# Nanobody variants against a MarR family regulator

The target was a MarR family winged helix-turn-helix transcriptional regulator from Aestuariivirga.

Target sequence: MDKNQLIFRINRVVRAIEATSGLDELDISARAILSFIGEAETEQRTLNVSDVVKGPGFGTAPTVYSRLAELEKAGWIKCTPDPRDGRAKQVLLTALARRTYAKMSSEAQKLVAAQRA

Starting nanobody, numbered sequentially: EVQLLESGGGEVQPGGSLRLSCAASGFTVSTGVMSWYRQAPGKQREWVSTITIKGFTLYAESVKGRFTISRDNAKNTLYLQMSSLRAEDTAVYYCATEIPVRGGIFGGGWSEYWGQGTLVTVKP

Predicted complex (target, then binder):
Amino acid sequence: MDKNQLIFRINRVVRAIEATSGLDELDISARAILSFIGEAETEQRTLNVSDVVKGPGFGTAPTVYSRLAELEKAGWIKCTPDPRDGRAKQVLLTALARRTYAKMSSEAQKLVAAQRA
Amino acid sequence: EVQLLESGGGEVQPGGSLRLSCAASGFTVSTGVMSWYRQAPGKQREWVSTITIKGFTLYAESVKGRFTISRDNAKNTLYLQMSSLRAEDTAVYYCATEIPVRGGIFGGGWSEYWGQGTLVTVKP
Repeated sequence: MDKNQLIFRINRVVRAIEATSGLDELDISARAILSFIGEAETEQRTLNVSDVVKGPGFGTAPTVYSRLAELEKAGWIKCTPDPRDGRAKQVLLTALARRTYAKMSSEAQKLVAAQRA
Repeated sequence: EVQLLESGGGEVQPGGSLRLSCAASGFTVSTGVMSWYRQAPGKQREWVSTITIKGFTLYAESVKGRFTISRDNAKNTLYLQMSSLRAEDTAVYYCATEIPVRGGIFGGGWSEYWGQGTLVTVKP
């Protein structure tokens, strides 16, 4: 199986799901923040807003707040009080976000399985 | 008060079609993430379909191509058009919504509301 073709096929499927789900309408930094939150959840870590502000290349605190508000309004994240710090909010994926990423994973797995065939 | 009322369930032959409706009150359907779930006897409730606030749709693999979720903002109603129905589609179908807490990032969480369900029976 041509491994170069596999990664580009995966990229095409991811872009298609981004288009059908509406993720492609988000600013690219908002999508990056959403992925960062999802990555933390796969590691069983819960992020607060401060953790996102300190994240790699997301910009200034006001910019990150704007991106988080955009994500919340569109239904990609939810915020709950952080029990560790009463002034902070935990930032979590919504069920919509988890299902959207799960669909990307499922389609990528199909492409990997087809490569072995 | 947020309320969701499902209707349109009934008995249907294999290969048949039904349209389920979910009349919403206490909020506008376009402001929530709206979903259909189903629960067959003796099984866990499973997700069927979602329409996002922006109107994008997602489907469980088991119903993709056969079911269509939509909403009518003027009637404040969510729909599930079901076609090519199979015996395994027999279940109580539930309408559900998730509404983010108002106040943006500093809001206190999110709210989830469920309807009472409508029975769909696909005859063996």

All structures and outcomes described here were computed, and none was measured.

## Round 1: Lys54 to Asp, Gly104 to Lys, Gly109 to Ile

In the binder's CDR2, Lys54 formed a salt bridge with target Glu25, while CDR3's Gly104 and Gly109 grazed target Glu72 and Cys79, respectively. With the three replacements, predicted binding was much weaker, and no reliable pose emerged. Aspartate may have repelled Glu25, but its effect was not isolated.

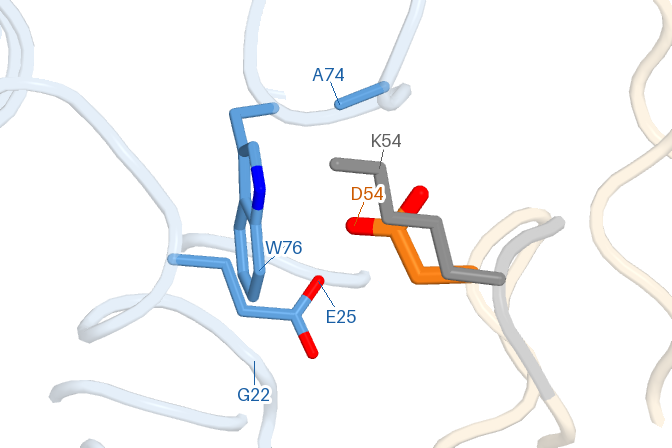
Lys54 (gray) to Asp (orange), overlaid on the earlier pose, with target Gly22, Glu25, Ala74 and Trp76 in blue. Each close-up shows one of several predicted models, with close polar atoms joined by dashes; a bond that most other predictions lack is treated as absent in the text.

## Round 2: Phe106 to Leu

Phe106 in CDR3 made only marginal contact with target Lys89. The leucine variant was predicted to bind worse, leaving the starting design as the incumbent. It could not be placed with confidence, so contacts offered no explanation.

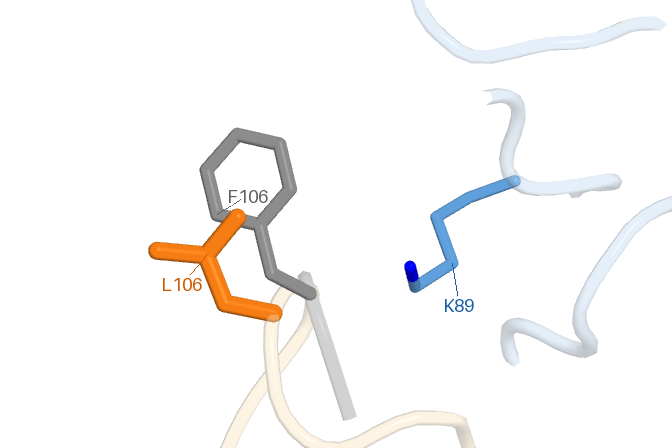
Phe106 to Leu, beside target Lys89.

## Round 3: Phe56 to His

Phe56 in CDR2 lay against target Thr20, Ser21, Gly22 and Glu25. Computed binding went up with histidine, and this variant became the incumbent. His56 kept most of the packing and added hydrogen bonds to Glu25 and the Thr20 backbone, while binder Leu58 gained contact with Thr20. A ring able to form hydrogen bonds probably suited this polar patch better.

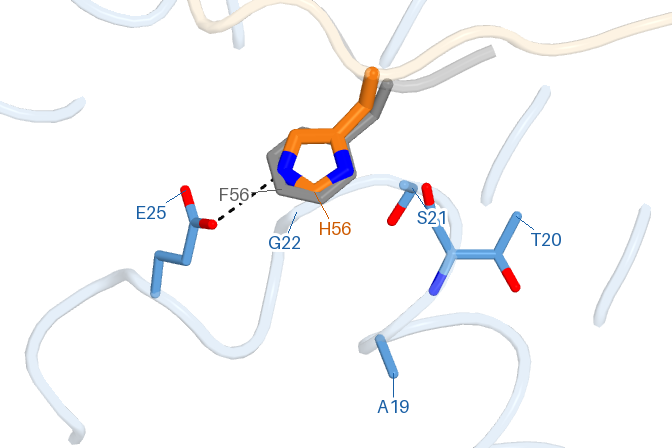
Phe56 to His, with target Thr20, Ser21, Gly22 and Glu25.

## Round 4: Thr52 to Trp, Lys54 to Asn, Glu98 to Asp

In CDR2, Thr52 rested on target Leu96 and Lys54 paired with target Glu25. CDR3's Glu98 made a salt bridge to target Lys78 and a hydrogen bond to the backbone of target Ala95. Computed binding fell sharply, with no dependable pose. Crowding by tryptophan and the loss of salt bridges could both have contributed.

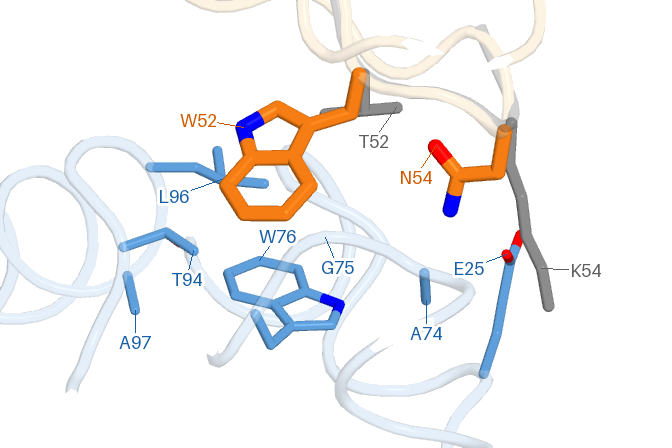
Thr52 to Trp and Lys54 to Asn, overlaid on the earlier pose near target Glu25, Ala74 and Leu96.

## Round 5: Glu98 to Asp

Binder Glu98, the partner of target Lys78 and Ala95, was now shortened on its own. Predicted binding was weaker. Asp98 lost the salt bridge and hydrogen bond and merely brushed Ala95, suggesting that the negative charge needed glutamate's extra methylene to reach its partner.

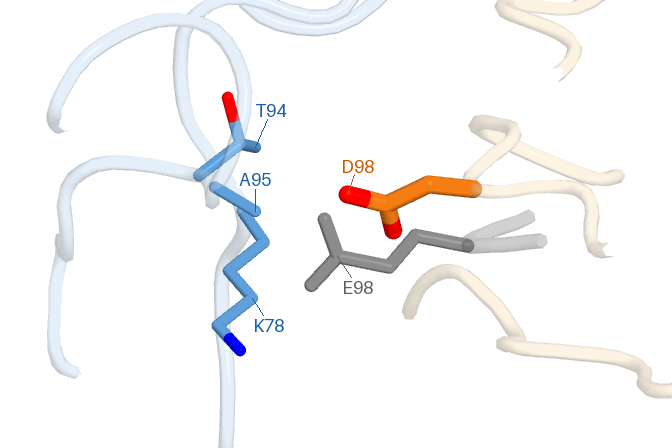
Glu98 to Asp, with target Lys78, Thr94 and Ala95.

## Round 6: Thr57 to Ala

Thr57 in CDR2 lightly touched target Thr20. Predicted binding was essentially unchanged by alanine, and the incumbent stayed. Ala57 had no persistent target contact, so the threonine's touch had probably contributed little.

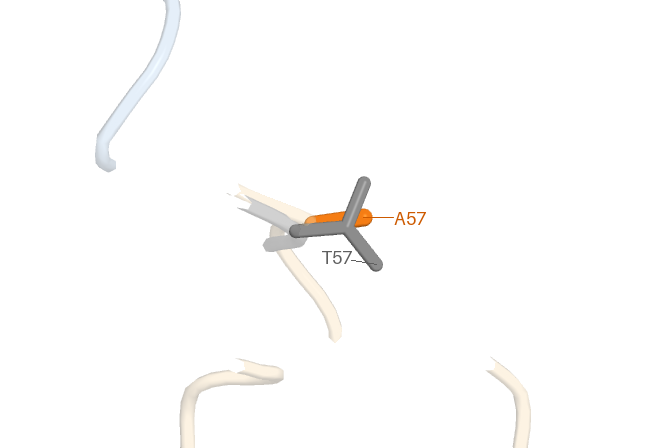
Thr57 to Ala, with no target residue near enough to draw.

## Round 7: Gly104 to Pro

Gly104 in CDR3 skimmed target Glu72. With proline, computed binding went down. Pro104 made no lasting contact, binder Glu98 lost its hydrogen bond to target Ala95, and binder Ile105 came off target Cys79. Proline's restricted backbone may have distorted the loop that carried both residues.

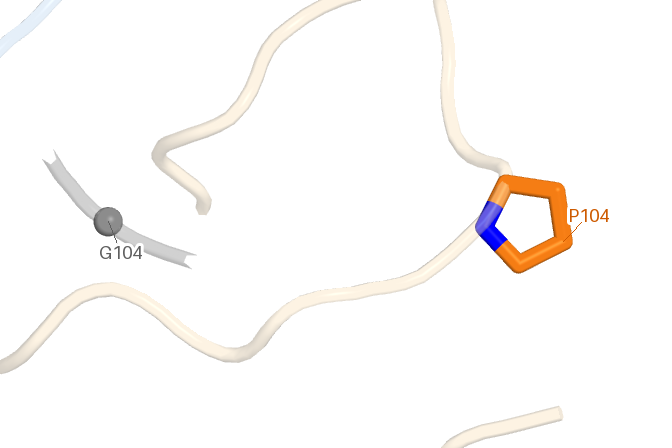
Gly104 to Pro, with the earlier binder overlaid on the new pose and no target residue within drawing range.

## Round 8: His56 to Phe, Glu98 to Tyr, Val101 to Gly

Binder His56 hydrogen-bonded to target Thr20 and Glu25, binder Glu98 held target Lys78 and Ala95, and CDR3's Val101 had no stable contact. The variant was predicted to bind much worse. Its pose shifted, putting Phe56 against target Ile17, Thr20, Ser21 and Lys103, while neither Tyr98 nor Gly101 engaged the target. Binder Lys54 and Leu58 gained packing, but Val33 and Thr52 left target Leu96, and framework Tyr37 lost its hydrogen bond to target Arg99. Removing two polar anchors together plausibly let the binder slide.

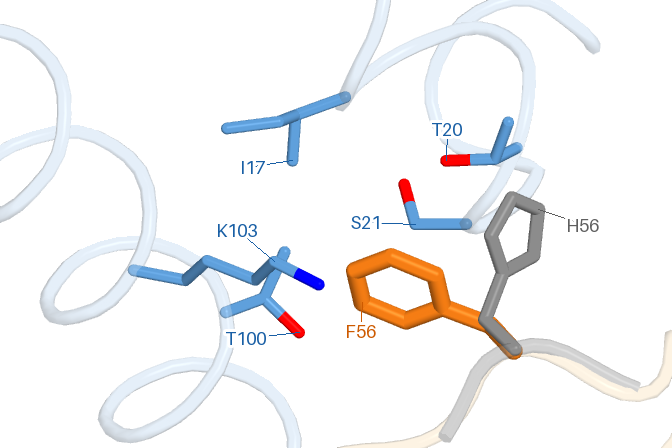
His56 to Phe, with the earlier binder overlaid on the new pose near target Ile17, Thr20, Ser21 and Lys103.

## Round 9: Ile105 to Phe

Ile105 in CDR3 sat against target Leu68 and Cys79, and its backbone hydrogen-bonded to target Glu72. Predicted binding was weaker with phenylalanine. Phe105 lay on target Ala69 instead, the backbone bond passed to binder Phe106, and framework Glu61 lost a salt bridge with target Lys103. The larger ring seemed to reseat the loop.

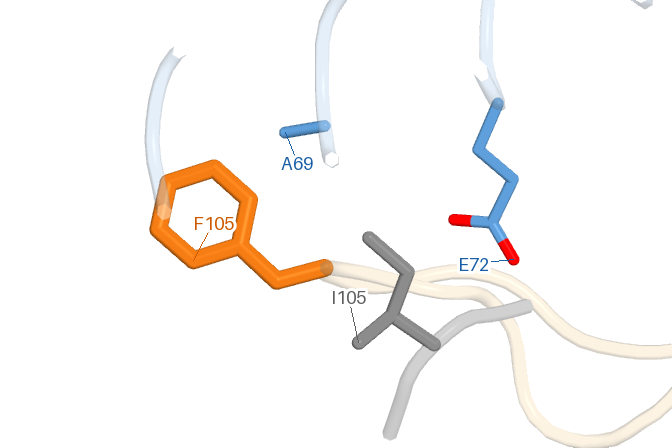
Ile105 to Phe, with the earlier binder overlaid on the new pose beside target Ala69 and Glu72.

## Round 10: Glu98 to Tyr

Tyrosine alone replaced binder Glu98, which bonded to target Lys78 and Ala95. Computed binding dropped steeply, and the pose was uncertain. A bulky, neutral ring presumably could not stand in for the carboxylate beside lysine.

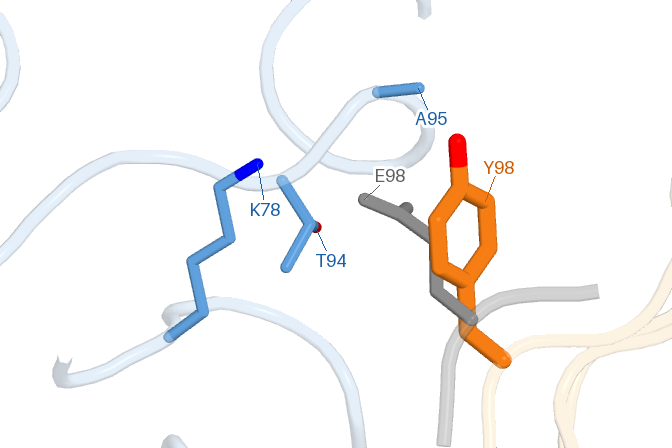
Glu98 to Tyr, with target Lys78, Thr94 and Ala95.

## Round 11: Gly109 to Lys

Gly109 in CDR3 made glancing contact with Cys79 and Thr80 on a target strand. The lysine variant was predicted to bind better and became the incumbent, retaining His56. Lys109 only grazed Thr80, so its own contacts did not explain the gain. Binder Glu98 added packing against target Lys78 and binder Ile105 left Cys79, which suggested an indirect effect on loop shape.

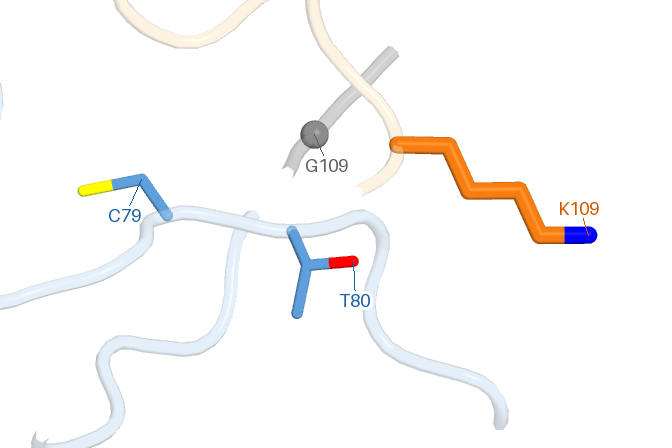
Gly109 to Lys, beside target Cys79 and Thr80.

## Round 12: Thr50 to Leu, Ile53 to Asp, Ile105 to Tyr

In CDR2, Thr50 hydrogen-bonded to target Arg99 and Ile53 covered target Ala74, while CDR3's Ile105 now rested on target Ala69. Predicted binding was far weaker. Leu50 packed against target Leu96 and Arg99, but Asp53 lost steady contact and Tyr105 scarcely reached target Tyr65. Binder Lys54 gained a salt bridge to target Glu25, Leu58 moved from target Thr20 and Ser21 to Arg99, and Tyr37 lost its bond to Arg99. Lost aliphatic packing and hydrogen bonds probably outweighed the gains, though no replacement could be singled out.

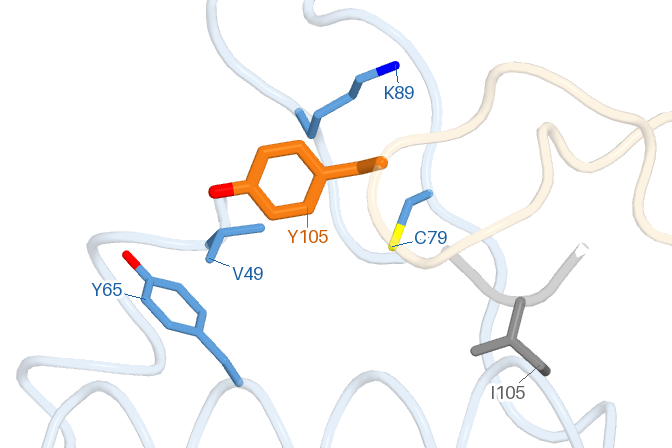
Ile105 to Tyr, with the earlier binder overlaid on the new pose near target Tyr65, Cys79 and Lys89.

## Round 13: His56 to Lys, Glu98 to Leu, Phe106 to Asn

Binder His56 lay along target Thr20 to Gly22 and bonded to Glu25, while binder Glu98 paired with target Lys78. Binder Phe106 now packed against target Leu68 and Cys79, with backbone hydrogen bonds to Glu72 and Lys89. Computed binding went down greatly, and no credible pose remained. Disturbing three contact patches at once likely left too little support.

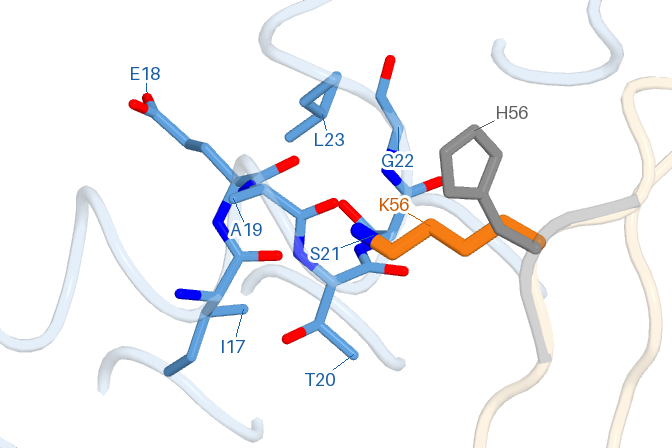
His56 to Lys, overlaid on the earlier pose beside target Ile17 through Leu23.

## Round 14: Glu98 to Asp, Phe106 to Ala, Gly107 to Glu

Within CDR3, Glu98 held target Lys78, Phe106 covered target Leu68 and Cys79, and Gly107 brushed target Lys89. This variant was predicted to bind far worse and had no well-defined pose. The shorter acid had already been unfavorable alone, and lost hydrophobic bulk or glycine flexibility may have added to the cost.

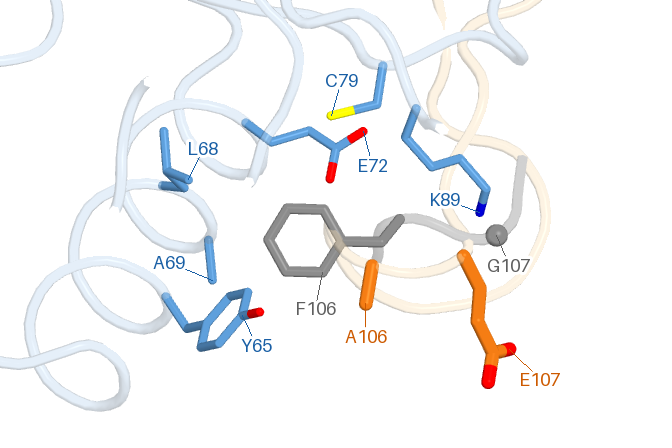
Phe106 to Ala and Gly107 to Glu, with target Leu68, Glu72, Cys79 and Lys89.

## Round 15: Glu98 to Gln

Binder Glu98 both packed against target Lys78 and paired with its charge. With glutamine, predicted binding was much weaker, and the binder could not be placed reliably. Because glutamine has nearly the same size but is neutral, the result pointed to a need for the charge.

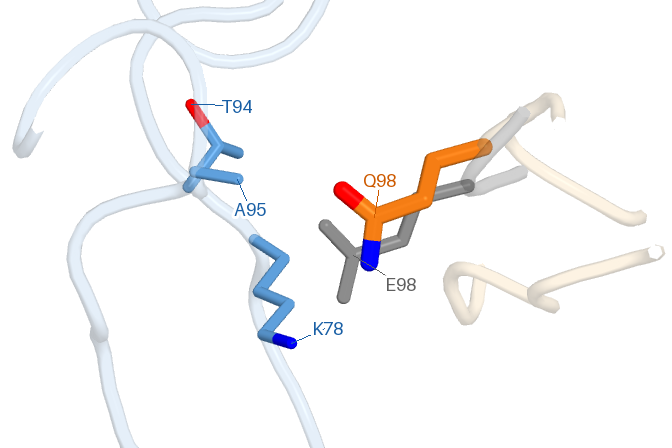
Glu98 to Gln, with target Lys78, Thr94 and Ala95.

## Round 16: Gly32 to Ala, Ile53 to Val, Phe106 to Leu

CDR1's Gly32 had no regular target contact, CDR2's Ile53 touched target Ala74, and CDR3's Phe106 engaged target Leu68, Cys79, Glu72 and Lys89. Computed binding went up, making this variant the incumbent. Ala32 remained out of contact and Val53 stayed on Ala74. Leu106 packed against target Leu68, Ala69, Glu72 and Cys79, keeping the backbone bond to Glu72, while binder Trp110 gained a hydrogen bond to the Cys79 backbone. Leucine alone had been unfavorable in round 2, so its fit may have depended on the earlier or accompanying replacements.

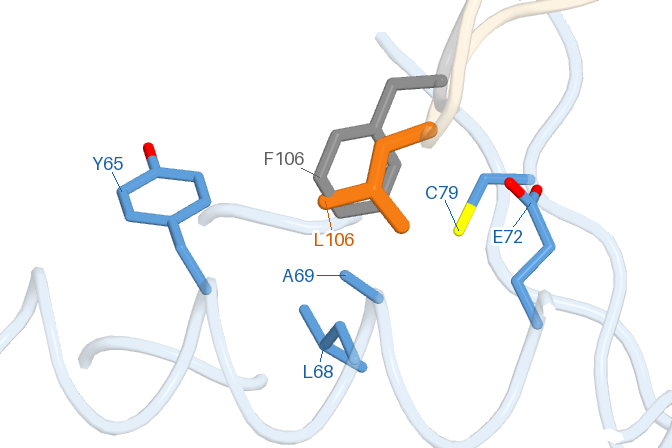
Phe106 to Leu, with target Leu68, Ala69, Glu72 and Cys79.

## The final design and the target's preferences

The round 16 variant was the best overall and was predicted to bind far better than the start. It carried Gly32 to Ala, Ile53 to Val, Phe56 to His, Phe106 to Leu and Gly109 to Lys.

Final sequence: EVQLLESGGGEVQPGGSLRLSCAASGFTVSTAVMSWYRQAPGKQREWVSTITVKGHTLYAESVKGRFTISRDNAKNTLYLQMSSLRAEDTAVYYCATEIPVRGGILGGKWSEYWGQGTLVTVKP

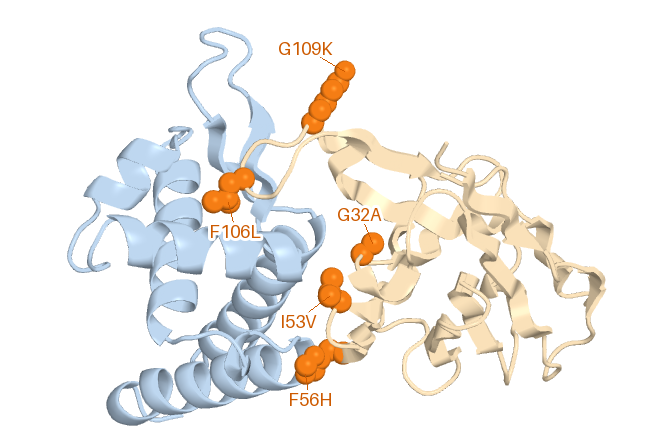
The final complex, with the target pale blue, the binder pale orange and side chains that differ from the start as orange spheres.

The predictions most clearly favored glutamate at binder position 98, with both the charge and the length to meet target Lys78. They also favored histidine over phenylalanine at 56, beside target Glu25, and lysine over glycine at 109. Aliphatic side chains at 105 and 106 suited the target helix around Ala69, although leucine at 106 was favored only in combination.

In the final model, binder Val33 and Thr52 covered target Leu96, Val53 met target Ala74, Leu58 lay on target Thr20 and Ser21, and Trp110 packed against target Glu72 and Lys78. From the framework, Tyr37 and Trp47 held target Arg99, and Glu61 paired with target Lys103.

The predictions argued against shortening or neutralizing binder Glu98, proline at 104 and an aromatic ring at 105. Aspartate at 53 or 54 also looked unfavorable, though each was tried only alongside other replacements.